How can a small protein grip a surface where greasy side chains lie among charged groups and exposed loop backbone? That is the problem posed by this site on the 3'-5' exoribonuclease Rv2179c-like domain-containing protein from Escherichia coli.

Target sequence: MTAHVMVDMETAGTGPDAAILSVGLVQFNPATGEQLSSCSVKIDLRSAVEHGGVIEPGTMQWWAEQSDAAREVFNSTDAVPFPLAMYSIQEWLDATGPAYVWSNGAGFDCVVLRRALERAGHKAWPFWMDCDVRTMVMLGRQLGFDPKTDMPFEGTVHNALDDAVHQVKYVSAIWQRLFSKESEG

Starting minibinder, 67 residues: LRYIRANLPKTAAAARKVLAGWRILLSDVVAQAGDPVVNQHVIEVLRDQIAYTKEDIERAERAEAAQ

Backbone model:
Amino acid sequence: MTAHVMVDMETAGTGPDAAILSVGLVQFNPATGEQLSSCSVKIDLRSAVEHGGVIEPGTMQWWAEQSDAAREVFNSTDAVPFPLAMYSIQEWLDATGPAYVWSNGAGFDCVVLRRALERAGHKAWPFWMDCDVRTMVMLGRQLGFDPKTDMPFEGTVHNALDDAVHQVKYVSAIWQRLFSKESEG
Amino acid sequence: LRYIRANLPKTAAAARKVLAGWRILLSDVVAQAGDPVVNQHVIEVLRDQIAYTKEDIERAERAEAAQ
Repeated sequence: MTAHVMVDMETAGTGPDAAILSVGLVQFNPATGEQLSSCSVKIDLRSAVEHGGVIEPGTMQWWAEQSDAAREVFNSTDAVPFPLAMYSIQEWLDATGPAYVWSNGAGFDCVVLRRALERAGHKAWPFWMDCDVRTMVMLGRQLGFDPKTDMPFEGTVHNALDDAVHQVKYVSAIWQRLFSKESEG
Repeated sequence: LRYIRANLPKTAAAARKVLAGWRILLSDVVAQAGDPVVNQHVIEVLRDQIAYTKEDIERAERAEAAQ
């Protein structure tokens, strides 16, 4: 059975080669909402930029305006070098087997992470397996379910793993509404 | 020679705003650690960005003065 993985990231830019500051990944079952496995990585900014990551001044101005809690992503205590981060993420992805990879939106997180893995010499995953949280949210709203009002966020805002977990919860809730016997009737 | 920069400010005024943002981040990162050695890698990147942004300001001012 094909796996599902949710990805969220914090970055120093908005382009396809944005320097990655942190990655949160969660393997989940959308039919039940069960979280099966997770990976959380904080990346040393210098290592990220030395390996092709791009810094955008506008994004860093935005970081300057965020809370002290959000800016802990820059604290190097738990950060690892970019090559080790990419190796660890690829190893985790390989252990899940073939997977749909979700992000909010797929045109950003999926693209940035895949390009980063490829820069580090890894295969990543096939682009046709990308899934977009935003499309799912649009479908949920057609069913009268709005994640912003109906599912309160728990955790630290701008924490990649916590954001990924929140997205798993509401994507799974919408999935279950779409495939329930009530929706068929 | 560290990295490629993108979406740089096009005017001296915009570059000065960027510089102020870098200084806020640097100050915060230094304060977070207590000992600046802990965050040395991030501090080095931010100091480099400040230096590059000062050069961007000078280039923009020269271009604007040539009007």

All structures and effects here are computed predictions, untested by experiment. Each variant is built on and compared with the reference, the best design so far. Replacements are always in the binder.

Would R2E be a step backward for this binder?

Prediction: Yes, binding worsens. Binder loop residue R2 lies near target R46, so reversing its charge might seem to relieve repulsion. Yet the variant cannot be placed reliably, and the loss goes unexplained.

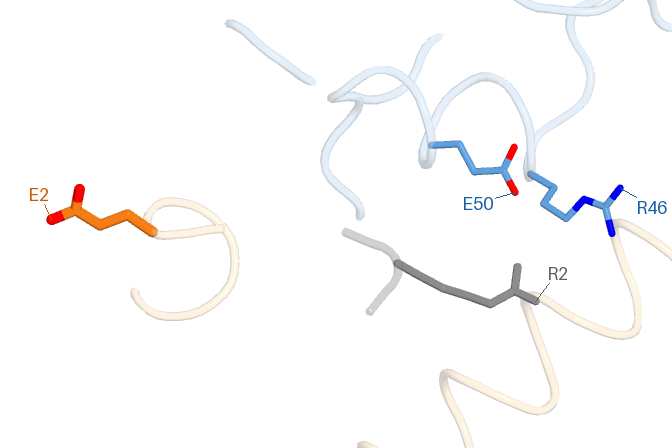
R2E overlaid on the earlier pose near target R46 and E50, with the old side chain gray, the new orange and target residues blue. In every panel, a dashed line is a polar contact in that particular model; the description keeps to bonds found in a majority of the models.

Is the L25K variant a tighter or a looser binder than the reference?

Prediction: Much looser. L25, in the binder's first helix, nestles against target M60, W63, A64 and R71. Lysine's placement is uncertain, but burying its charge in this largely nonpolar patch is probably costly.

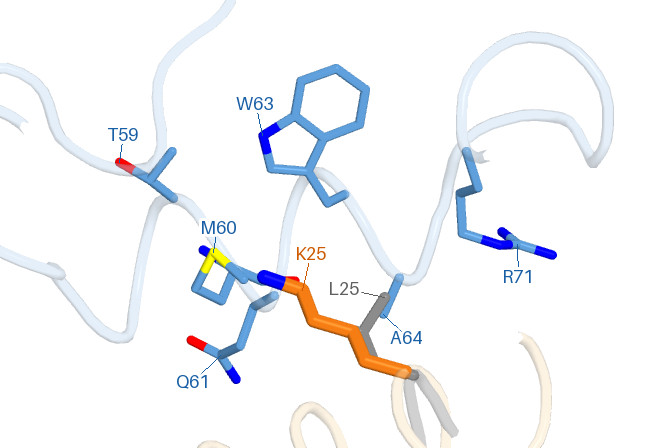
L25K overlaid on the earlier pose, with target M60, W63, A64 and R71.

What does I4V/N39D do to the strength of the complex?

Prediction: Weakens it greatly. Binder loop residue I4 grazes target G53, V54 and I55, while N39, in the binder's second helix, hydrogen-bonds to the backbone of target S76. Valine shortens the reach and aspartate cannot donate a hydrogen bond, but no dependable structure emerges, and either could be responsible.

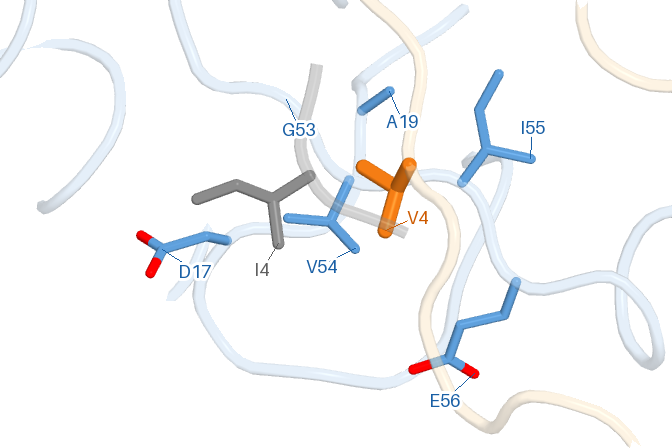
I4V overlaid on the earlier pose, with target G53, V54 and I55.

Imagine a binder differing from the reference only by V18M. How would its affinity compare?

Prediction: Far lower. V18, in the first helix, rests against target P57. The longer methionine may not fit there, though its position is unresolved.

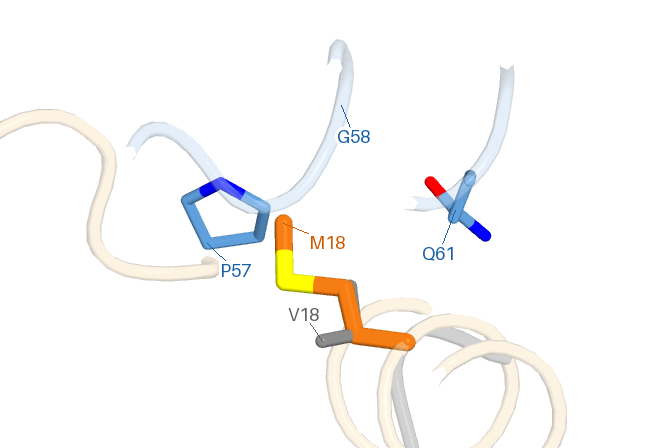
V18M overlaid on the earlier pose, with target P57, G58 and Q61.

How would you characterise the effect of V45M on binding?

Prediction: Unfavourable; binding suffers. V45, in the second helix, sits against target L45 and R46. A compact side chain may suit this spot better, although the variant gives no trustworthy arrangement to check.

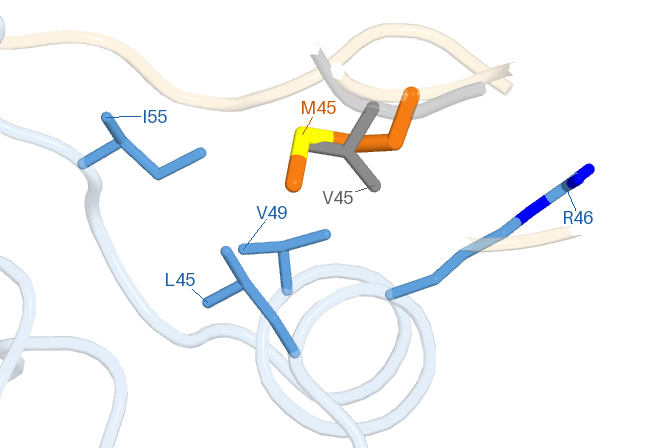
V45M with target L45, R46 and V49.

Does W22M favour binding or disfavour it?

Prediction: Favours it strongly. In the first helix, tryptophan contacts target I55 and M60, whereas methionine meets target P57 and M60. A slimmer hydrophobic side chain may let the helix settle more comfortably, even though two contacts elsewhere lapse. This variant becomes the reference.

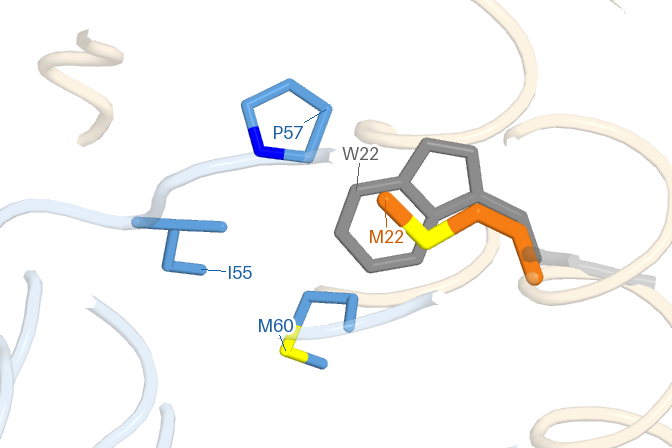
W22M with target I55, P57 and M60.

Would V42T/Q49E set the binder back?

Prediction: No, it is a step forward. In the second helix, V42 only skims the target, while the similarly sized threonine adds a hydroxyl and hydrogen-bonds to target S76 and the F74 backbone. Binder position 49 loosens its contact with target I55, which binder Y3 now reaches. The new bonds plausibly help, but neither replacement is tested alone. Both carry forward.

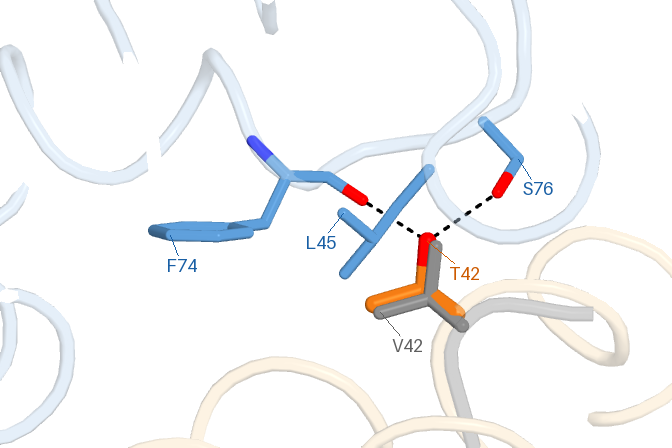
V42T with target L45, F74 and S76.

Does Y3W/E49Y make a tighter or a looser binder?

Prediction: Much looser. Binder loop residue Y3 lies against target V49 and I55, while binder E49 brushes target I55 and P57. Two bulkier side chains might crowd this area, but the modelled complex is too uncertain to say.

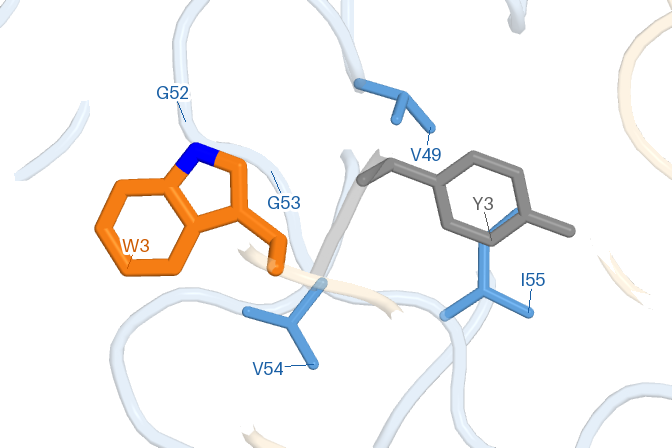
Y3W with target V49, V54 and I55.

What does L25Y do to the strength of the complex?

Prediction: Weakens it sharply. Binder L25 fits among target M60, W63, A64, R71 and F74. Tyrosine, like lysine earlier, yields no convincing bound structure, suggesting that this patch prefers a moderately sized, nonpolar partner.

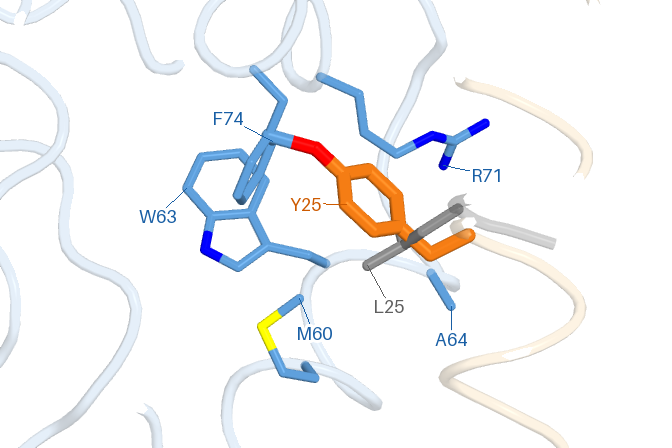
L25Y with target M60, W63, A64 and F74.

Suppose the reference acquires N7T/N39Q. How would its affinity compare?

Prediction: Lower. Binder loop residue N7 hydrogen-bonds to target E56, which threonine scarcely reaches. Binder Q39 gains a backbone hydrogen bond to target N75, but binder I4 and A6 lose their backbone pairing with target I55. The loosened loop may outweigh the gain.

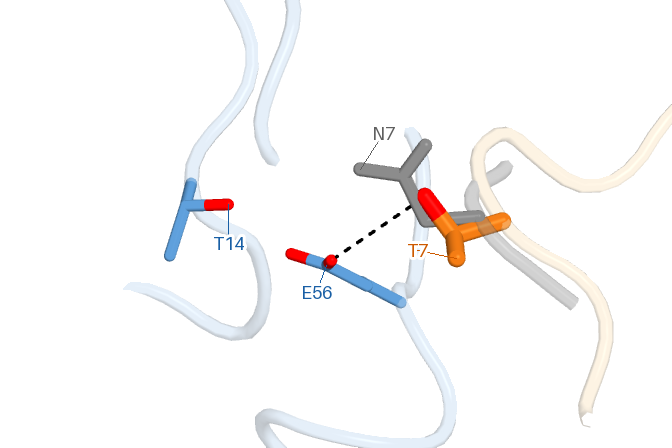
N7T with target T14 and E56.

How would you describe the effect of D28S/E49Y on binding?

Prediction: Very unfavourable. D28, in the first helix, forms a salt bridge with target R71. Serine substitutes a neutral hydrogen bond and removes a like-charge approach to target D68, while binder Y49 settles against target I55. Losing the bridge may matter, but E49Y has also appeared in another poor variant, so blame remains unclear.

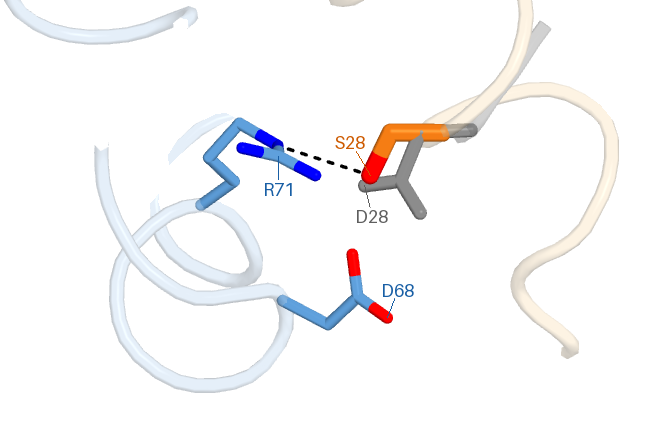
D28S with target D68 and R71.

Does M22L favour binding or disfavour it?

Prediction: Favours it. Both side chains lean on target M60 from the first helix, so the contacts do not explain the gain. Leucine is less flexible and may sacrifice less freedom on binding. It joins the reference.

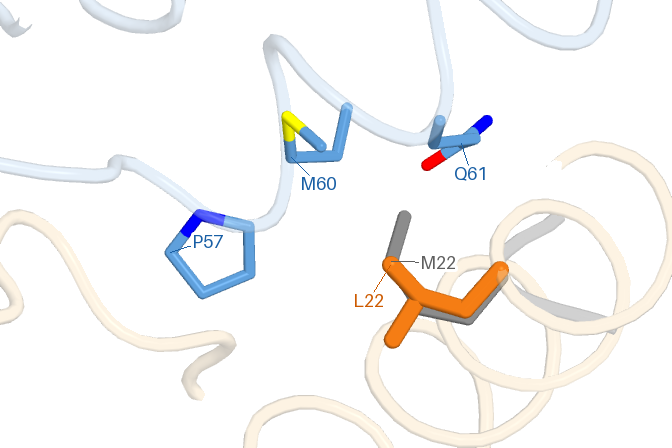
M22L with target P57, M60 and Q61.

Would L1G/V18S be a step backward?

Prediction: Yes, binding worsens. Glycine at the binder's tip gives up leucine's contact with target R46, and serine only grazes target P57, where valine sits snugly. Both remove nonpolar surface, a likely cost. Binder Q32 also loses hydrogen bonds to the target backbone.

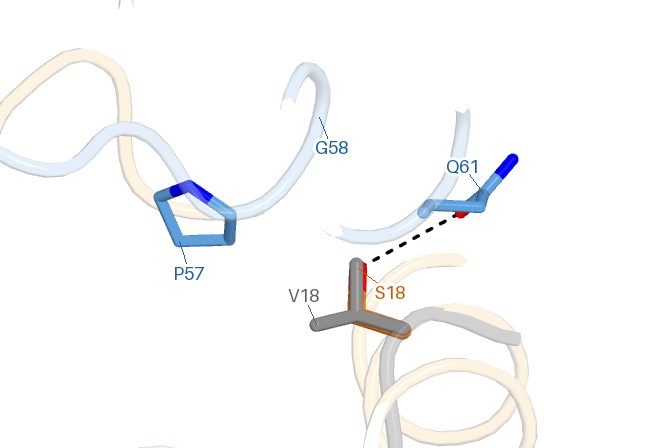
V18S with target P57, G58 and Q61.

Is the L22F/L25I variant tighter or looser than the reference?

Prediction: Far looser. Phenylalanine keeps target M60 and adds P57, and isoleucine retains leucine's partners, so the local contacts offer little explanation. Added bulk or altered branching may shift the first helix; elsewhere, binder I4 loses its backbone bond to target I55.

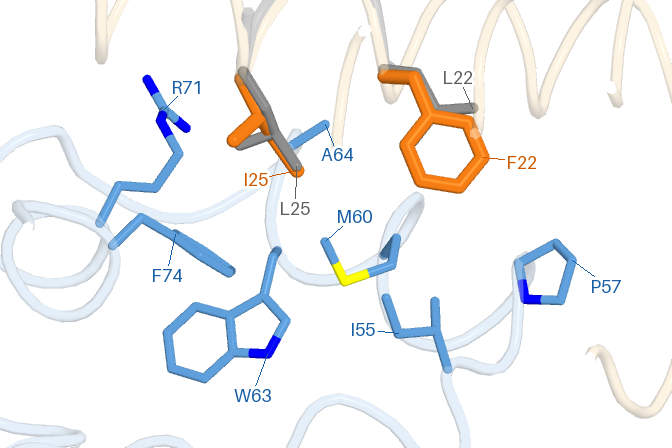
L22F/L25I with target P57, M60, W63 and F74.

What does R5E do to the strength of the complex?

Prediction: Weakens it. Binder loop residue R5 lightly brushes target V54, I55 and P57, while glutamate makes no lasting contact. Its neighbours L1, Y3 and I4 each lose some packing, suggesting that the charge reversal unsettles the loop.

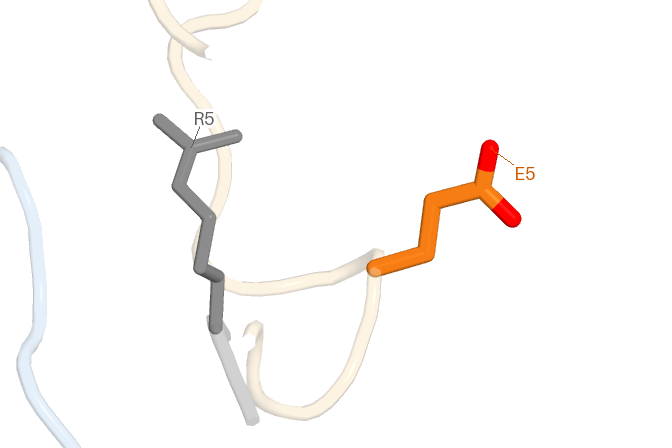
R5E with the old binder overlaid on the new pose and no target residue near enough to draw.

Imagine changing the reference only by G21F. How would its affinity compare?

Prediction: Far lower. G21, in the first helix, just meets target A64. The variant finds no reliable placement; presumably the helices approach too closely to admit a ring.

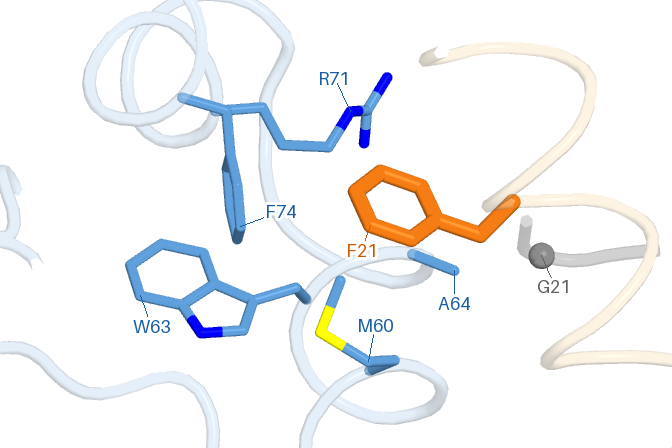
G21F with target M60, W63 and A64.

How would you characterise the effect of N7F/D35S?

Prediction: Unfavourable; binding suffers. Phenylalanine still touches target E56 but cannot supply asparagine's hydrogen bond. In the loop between the binder's helices, position 35 exchanges a backbone hydrogen bond to target S76 for contact with target T77. Either lost bond could contribute.

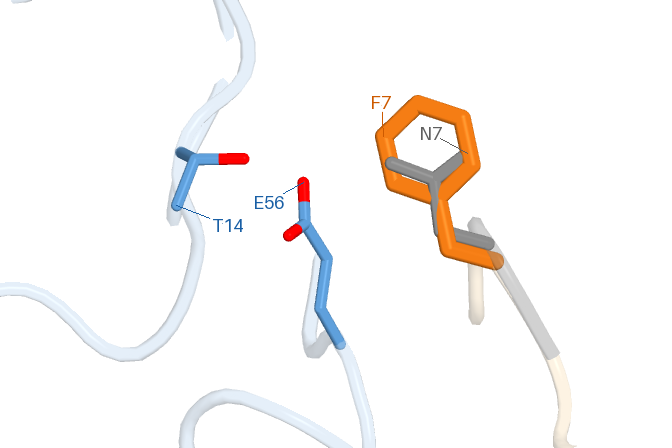
N7F with target T14 and E56.

Does Q32A/N39R favour binding or disfavour it?

Prediction: Neither, it seems. Alanine in the binder's connecting loop still touches target N75 but loses glutamine's hydrogen bonds to target F74, N75 and S76. Binder R39 abandons asparagine's bond to target S76. New packing by binder L25 and V29 may compensate, or water may satisfy these polar groups equally well. The reference stays.

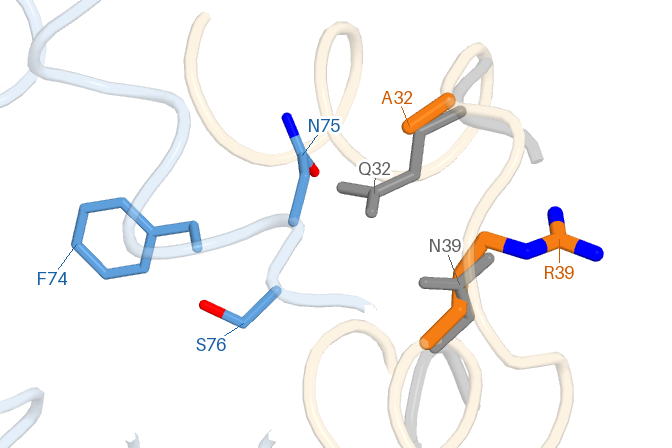
Q32A/N39R with target F74, N75 and S76.

The best design overall carries W22L/V42T/Q49E. Its interface is modelled with confidence, and its predicted binding is far better than that of the start.

Final sequence: LRYIRANLPKTAAAARKVLAGLRILLSDVVAQAGDPVVNQHTIEVLRDEIAYTKEDIERAERAEAAQ

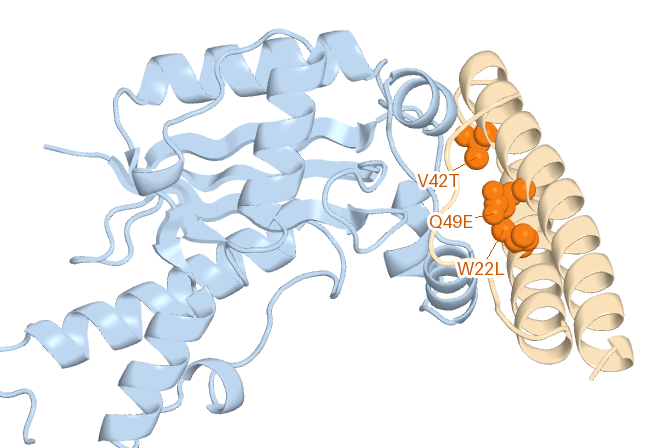
The final complex, target pale blue and binder pale orange, with side chains that differ from the start as orange spheres.

The predictions favour a binder with moderately sized aliphatic side chains at its centre: V18 on target P57, L22 on target M60, L25 among target M60, W63, A64 and F74, and V45 on target L45 and R46. Binder position 21 appears to need little bulk.

Around this centre, the favoured design pairs the backbone of its I4 and A6 with target I55. Binder N7 hydrogen-bonds to target E56, binder H41 to target D44 and R46, and the binder's acidic D28 and E44 meet target R71 and R46 respectively, though none of these bonds is tested in isolation. T42 and E49 are favoured as a pair in the binder, although threonine's hydrogen bonds do not persist in the final model.

The predictions discourage charge or an aromatic ring at binder position 25, large rings at 21 and 22, methionine at 18 or 45, and glutamate in place of the arginines at 2 and 5. Against this target, a well-fitting side chain appears to count for more than a large one.